# Side-chain changes in a minibinder for a GyrI-like protein

The target is a GyrI-like domain-containing protein from Timonella senegalensis.

Target sequence: MPAVSGGQGFPEPQVVIGSAQDVAMVRAVVEVDKIPAFYDRAYPLLFGSLGARGIAPAGAPMGISFCAPTTTIELGAAVPVAGPVSDDGEVVAFALPGGPAAKVRFRGSYEQLPAVYSHIRSWLVNNGYTPGTVSWEQYVTEPGGDPEQNITDVFWAIG

Starting binder sequence: MITFRFLAKNSEKSFRELFKELRKINLSEIKKLRVYQTARFLAMAGIDFEVDIDDDGNITFSLIR

Predicted complex (target, then binder):
Amino acid sequence: MPAVSGGQGFPEPQVVIGSAQDVAMVRAVVEVDKIPAFYDRAYPLLFGSLGARGIAPAGAPMGISFCAPTTTIELGAAVPVAGPVSDDGEVVAFALPGGPAAKVRFRGSYEQLPAVYSHIRSWLVNNGYTPGTVSWEQYVTEPGGDPEQNITDVFWAIG
Amino acid sequence: MITFRFLAKNSEKSFRELFKELRKINLSEIKKLRVYQTARFLAMAGIDFEVDIDDDGNITFSLIR
């Protein structure tokens, strides 16, 4: 990761202790080479379901990883909601657990996100924390403008 | 059209080179995000791969391991 990589160009992670958060989610175990197809189907299904029911999102869309990958990975495409929603086919209610996580608010192109994750993991280990298996991104800005103005909140649960 | 071979053992270099190649084509930010997401997880799993992006922006991953 170019000029801002190497950890020194990224914000220091903050340990946050959040409340449990209700989301609407499409969740699946997917083959890692099929991840684009999953998200391309899952987000339209998610927002289409909520839109048809008149349920407004309570926050920005999320991508959740529930496990360490092998040739497969368990992923969720999710969006916060004000309270638990009724299930609608593959769109289910889920309460993202509260508790400690390392958070970085990153401004910049998505190409730098792999380095942000490496930065968070290294910081956790170097500061005596155990990285958990759950991590997630929240896409604060909508894509379409200057990529250097994207804001992505990156979270890694602490075990 | 791009064909790029990603080596998990050299993931930092491979990411840098991959995104350099992606900047040369008219690929939407969402599609770039999907490439990053997939490449990161394959790299975490220690799996080498090729990524092909055709002139229509269709993305295909082919695992080498």

Every structure and binding outcome described here was predicted by computation, and none was measured.

## 1. A45S/F61K

In the starting binder, A45 on the second helix rested against target T70, and F61 on the third strand lay against target D33 and P36. The double change decreased predicted affinity.

S45 only grazed target P69 and T70, while K61 lost P36 and hardly reached D33. Binder R40 gained a hydrogen bond to target Y117 and a salt bridge to E137, but the loss of nonpolar packing probably outweighed these. The parent sequence was kept.

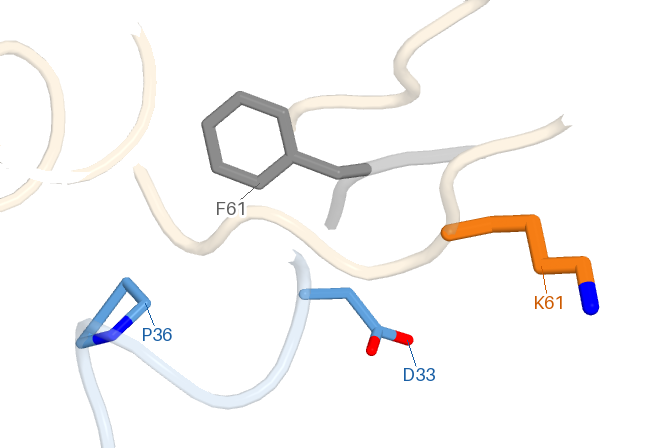
F61K near target D33 and P36, with the old side chain in gray, the new one in orange and target residues in blue. Here and below, any dashes link polar atoms that lie close in one sampled model; the description keeps to bonds found in a majority of the models.

## 2. R16S/K31E

Neither R16, on the binder's first helix, nor K31, on its second, made a lasting contact with the target. The calculation strongly disfavored this variant.

No reliable binding arrangement emerged, which the original contacts do not explain. Together the changes made the binder more negative, perhaps a handicap against an acidic target, and serine may also have weakened the first helix. Both were dropped.

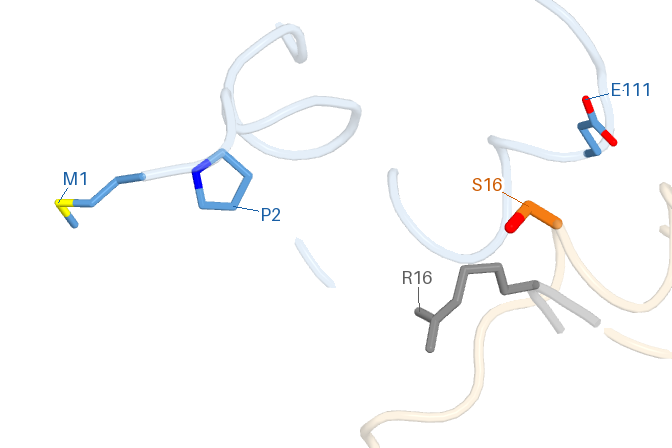
R16S, shown with target M1, P2 and E111.

## 3. E29L/L33W

Both positions lie on the binder's second helix, where E29 touched target P147 and L33 nestled against target Y110 and Y139. Predicted affinity fell sharply.

The variant could not be placed on the target with confidence, so it offered no new contacts to interpret. Tryptophan may have been too bulky for a space that suited leucine, although the loss of a polar side chain at 29 could also have mattered. The parent sequence stood.

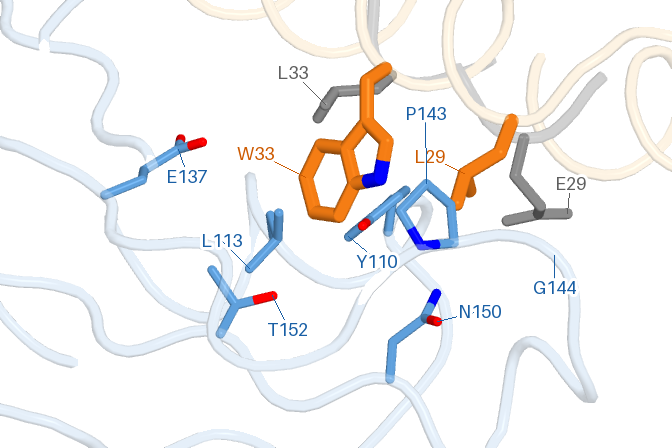
L33W and E29L laid onto the parent's pose, with target residues including Y110, L113, E137 and P143.

## 4. F15Y/Q37Y

Binder F15, on the first helix, leaned on target P114. Q37, on the second, lay against target Y39 and hydrogen-bonded to Y139. The pair of tyrosines was heavily disfavored by the calculation and was not kept.

The prediction settled on no trustworthy complex. Glutamine is slim and flexible, and a rigid ring probably could not reproduce its hydrogen bond in the same space. The added hydroxyl at 15 cannot be cleared of blame, however.

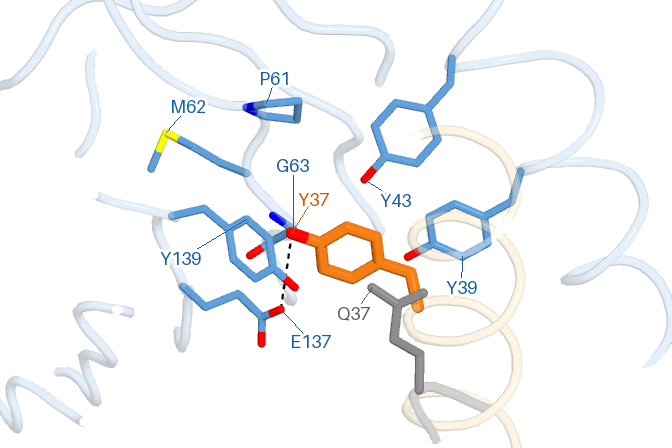
Q37Y among target residues including Y39, Y43, E137 and Y139.

## 5. L33W/Y36I

Binder L33 contacted target Y110 and Y139. One helical turn along, Y36 packed against target L113, P114 and E137, and also hydrogen-bonded to E137. The outcome was a large decrease in predicted affinity, leaving the parent sequence in place.

W33 kept the leucine's partners, reached target Y39 and Y43, and hydrogen-bonded to E137. I36 touched target Y110, E111 and P114 but lost L113 and E137, and binder R34 shifted away from target P36. Isoleucine has neither the reach nor the hydroxyl of tyrosine, and the tryptophan may have displaced the helix. A wider spread of contacts need not mean a better fit.

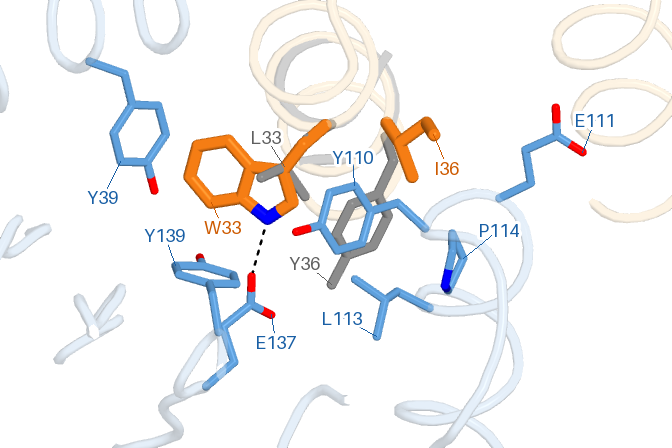
L33W and Y36I, with target residues including Y39, Y110, P114, E137 and Y139.

## 6. D56E

D56 sat in a binder loop and had no persistent contact with the target. Changing it to glutamate increased predicted affinity by a wide margin.

E56 made no persistent contact either, so the interface does not explain the gain. Glutamate carries the same charge on a longer side chain, and any benefit was presumably indirect, perhaps through the loop's conformation. This variant became the parent sequence.

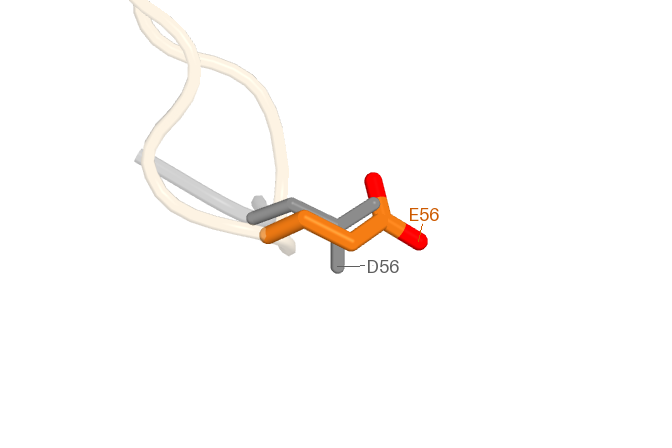
D56E, with no target residue close enough to be drawn.

## 7. E29Q

In the new parent, binder E29 lay along the target loop containing P143, G144 and P147. With glutamine in its place, predicted affinity was essentially unchanged.

Q29 touched the same residues. The two side chains are nearly the same shape, which suggests that this loop responded more to shape than to charge. The change was not adopted here.

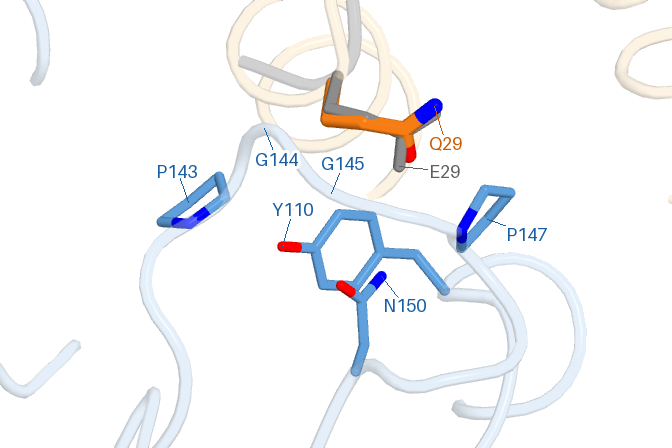
E29Q beside target residues including P143, G144 and P147.

## 8. E29Q/I59P

This variant paired the glutamine at 29, where glutamate touched target P143, G144 and P147, with a change at I59, a third-strand binder residue with no stable target contact. The calculation disfavored it.

Q29 preserved the loop contacts, and P59 stayed off the target. Because E29Q alone had been neutral, the proline was the likely cause. Proline lacks a backbone NH and fits poorly within most strands, so it may have disturbed the binder's own sheet. The parent was retained.

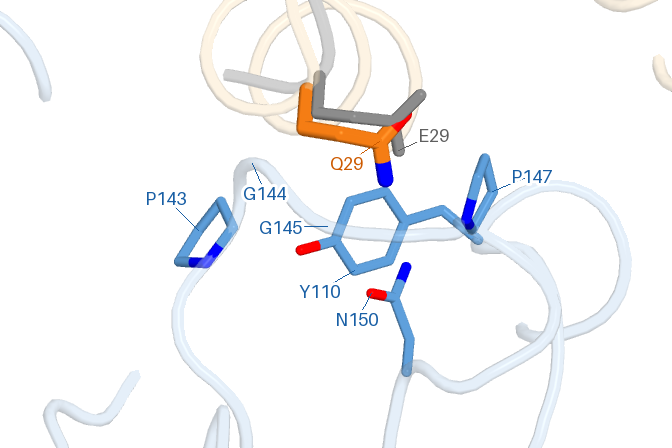
E29Q in this variant, with target residues including Y110, P143, G144 and P147.

## 9. A43M/M44E

Of these neighbors on the binder's second helix, A43 had no regular target contact and M44 rested on target P69. Predicted affinity decreased steeply, and the pair was discarded.

E44 still touched P69, and M43 found no target partner. Elsewhere, binder Q37 and R40 gained hydrogen bonds to target E137 and S135, respectively, while binder E29 lost target P143 and G144 and binder Y36 lost L113. These scattered differences suggest that the helix shifted, possibly to accommodate the larger residue at 43, but this variant alone could not separate the changes.

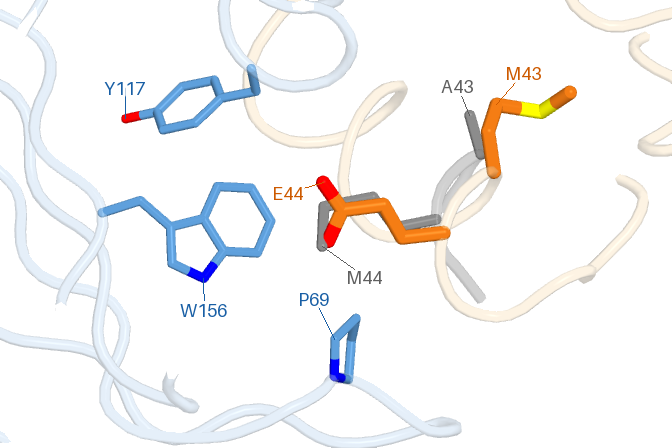
M44E and A43M, shown with target P69, Y117 and W156.

## 10. F19V/N26G

F19, on the binder's first helix, packed against target E111, whereas N26 lay in a binder loop without a consistent target contact. This combination was disfavored by the calculation.

V19 still reached E111, and G26 remained out of contact. However, binder E29 slipped from target P143 and G144, and binder R34 lost its salt bridge to target D40. A smaller side chain at 19 or a more flexible loop at 26 could have loosened the support for the second helix. Neither change was carried forward.

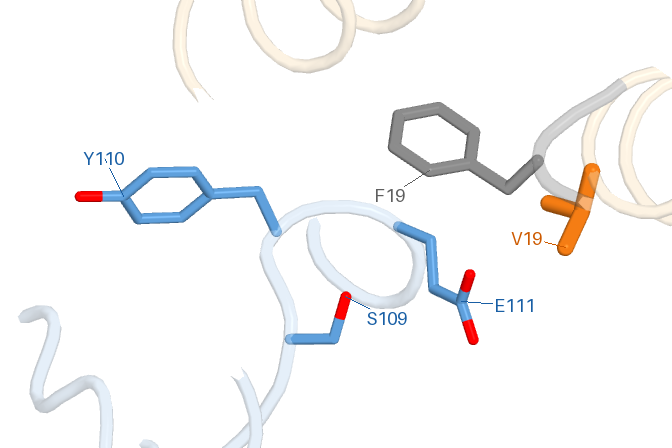
F19V next to target S109, Y110 and E111.

## 11. E29V/L42I

Binder E29 lay against target P143, G144 and P147, and L42, farther along the same helix, touched target V32. Predicted affinity went down, so the parent sequence remained.

I42 kept the contact with V32, but V29 left the loop and met target Y110 instead. Binder Y36 also lost target L113, P114 and its hydrogen bond to E137. The contacts point toward valine as the problem, since it is short, branches close to the backbone and probably could not reach along the loop.

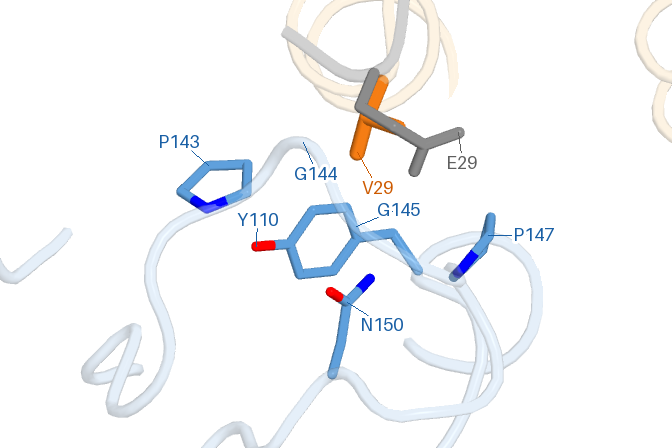
E29V, with target residues including Y110, P143, G144 and P147.

## 12. L63Y

L63, on the binder's third strand, only brushed target D33. The calculation strongly disfavored tyrosine here.

Y63 made fuller contact with D33, but binder E29 lost target P143 and G144, and the salt bridge from binder R34 to target D40 disappeared. A large ring at this edge may have tilted the binder, buying a local contact at the cost of others farther away. Leucine stayed.

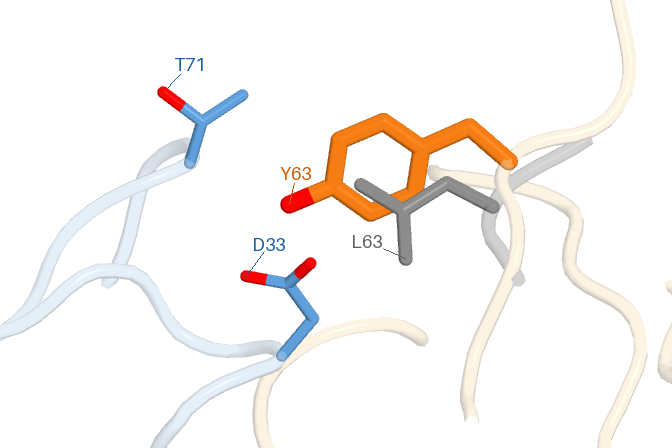
L63Y beside target D33 and T71.

## 13. E29Q/L42I

The parent's E29 touched target P143, G144 and P147, and its L42 touched target V32. With glutamine and isoleucine at these positions, predicted affinity increased.

Both new residues kept their predecessors' partners, and binder L63 now also packed against target V32. Since E29Q alone had been neutral on this parent, the gain probably came from L42I or from the combination. Isoleucine's different branching may have allowed snugger nonpolar packing around V32, and the result also supports suspecting valine in variant 11. Both changes joined D56E in the parent sequence.

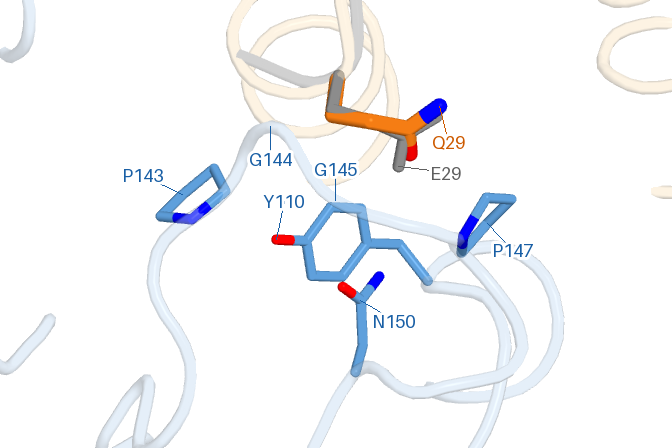
E29Q, drawn with target residues including P143, G144, P147 and N150.

## 14. R40Y/L63F

Binder R40, on the second helix, lay against target Y117, while L63 contacted target V32 and D33. Introducing the two aromatic residues greatly decreased predicted affinity.

Y40 touched target P2, P114 and Y117, F63 kept the leucine's partners, and binder S11 and E12 engaged the target's N-terminus. Meanwhile, central interactions were lost: binder R34 with target D40, binder Q37 with target Y39, and binder F41 with target L75. The rings may have pushed the helix out of its seat, echoing L63Y, though removing the arginine's charge could also have contributed. The variant was set aside.

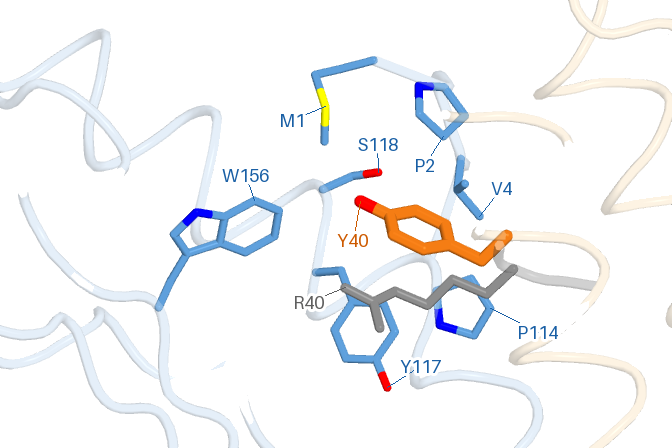
R40Y among target residues including P2, P114, Y117 and W156.

## 15. K32Q/F41S

On the binder's second helix, K32 made only glancing contact with target Y110, whereas F41 filled a pocket formed by target I35, S65, P69, I73 and L75. This variant was severely disfavored by the calculation and went no further.

Q32 had no lasting contact, and S41 retained only L75. Binder M44 and A45 also came away from target P69. Serine is small and polar, so it probably left a largely hydrophobic pocket unfilled. That is a more plausible cause than the mild change at 32, though neither was tested alone.

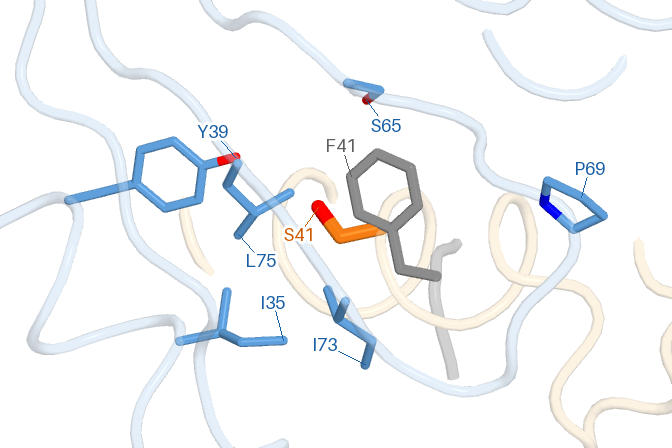
F41S, with target I35, Y39, S65, P69, I73 and L75.

## 16. A43M

Binder A43 had no sustained contact with the target, and this time it was changed on its own. Predicted affinity dropped substantially, and alanine was retained.

M43 made no sustained contact either, so the interface gives no direct explanation. Methionine may have crowded the binder's own structure. The result suggests that A43M could have been enough to account for the decrease in variant 9.

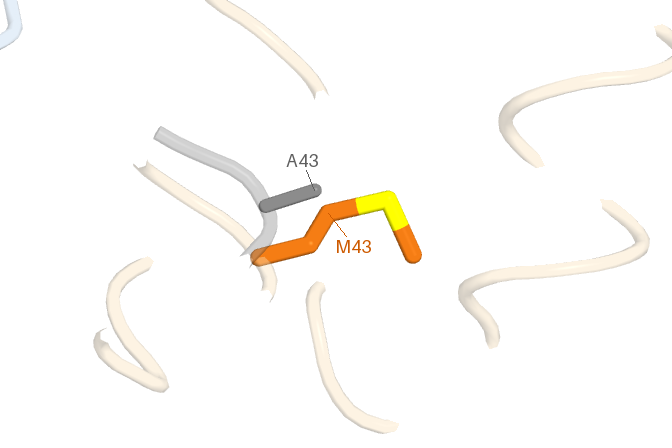
A43M, with no target residue near enough to appear.

## 17. K32Q/M44E

Binder K32 skimmed target Y110, and M44 lay on target P69. The calculation favored this pair, and it was carried forward.

Q32 and E44 kept much the same contacts, while binder R40 gained a hydrogen bond to target Y117 and a salt bridge to E137. E44 sits one turn from R40 and might have helped orient it, but neither change was isolated, and that salt bridge had also appeared in disfavored variants. Each change had earlier been paired with a probably damaging one, which shows why a poor double variant does not rule out both of its parts.

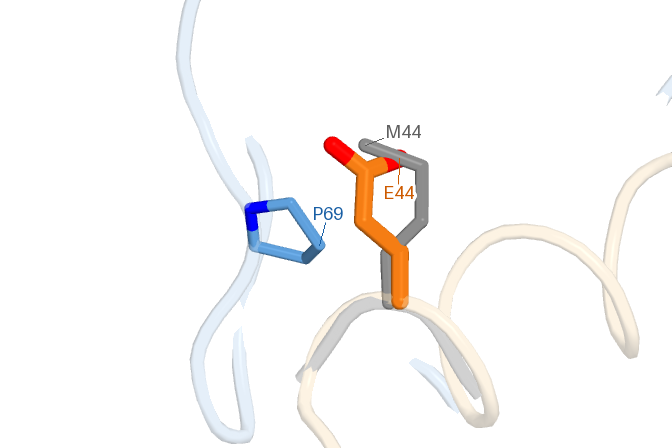
M44E beside target P69.

## The resulting design and what the target favors

The best design carried E29Q/K32Q/L42I/M44E/D56E. Its interface was predicted with confidence, and its predicted affinity was far higher than that of the starting binder.

Final binder sequence: MITFRFLAKNSEKSFRELFKELRKINLSQIKQLRVYQTARFIAEAGIDFEVDIDDEGNITFSLIR

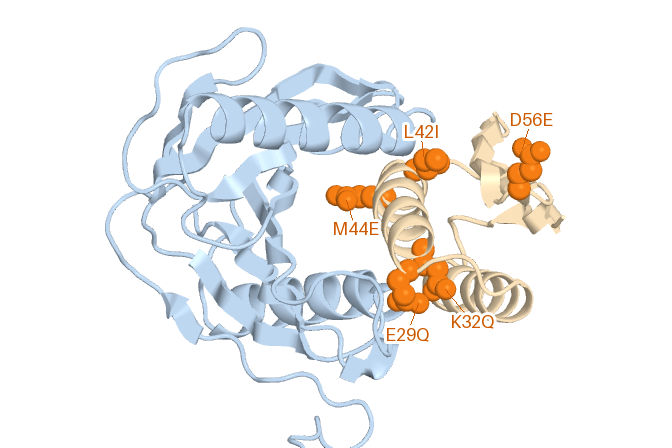
The whole final complex, with the target in pale blue, the binder in pale orange and side chains that differ from the start as orange spheres.

The predictions favor an interface carried by the binder's second helix. Its nonpolar contacts were a phenylalanine at 41 in the pocket around target I35, I73 and L75, a leucine at 33 against target Y110 and Y139, and an isoleucine at 42 on target V32. Among them lay polar interactions worth preserving: binder Y36 and R40 with target E137, binder Q37 with target Y139, and binder R34 with target D40. Much of this evidence came from paired changes, and R34 was never varied.

At the edges, the calculation favored glutamine or glutamate at binder position 29 for the target's P143–P147 loop, and glutamine at 32 together with glutamate at 44. Binder F15 and F19 supported the helix on one side, against target P114 and E111, with binder F61 and L63 on the other, near target V32, D33 and P36. Away from the target, glutamate was preferred at binder position 56 and alanine at 43.

The predictions argue against shrinking the binder's aromatic contact residues, putting rings at 33, 37, 40 or 63, enlarging A43, placing proline in the third strand, or combining R16S with K31E. Conservative changes that left the second helix seated fared best, while extra contacts won by bulk tended to cost existing ones.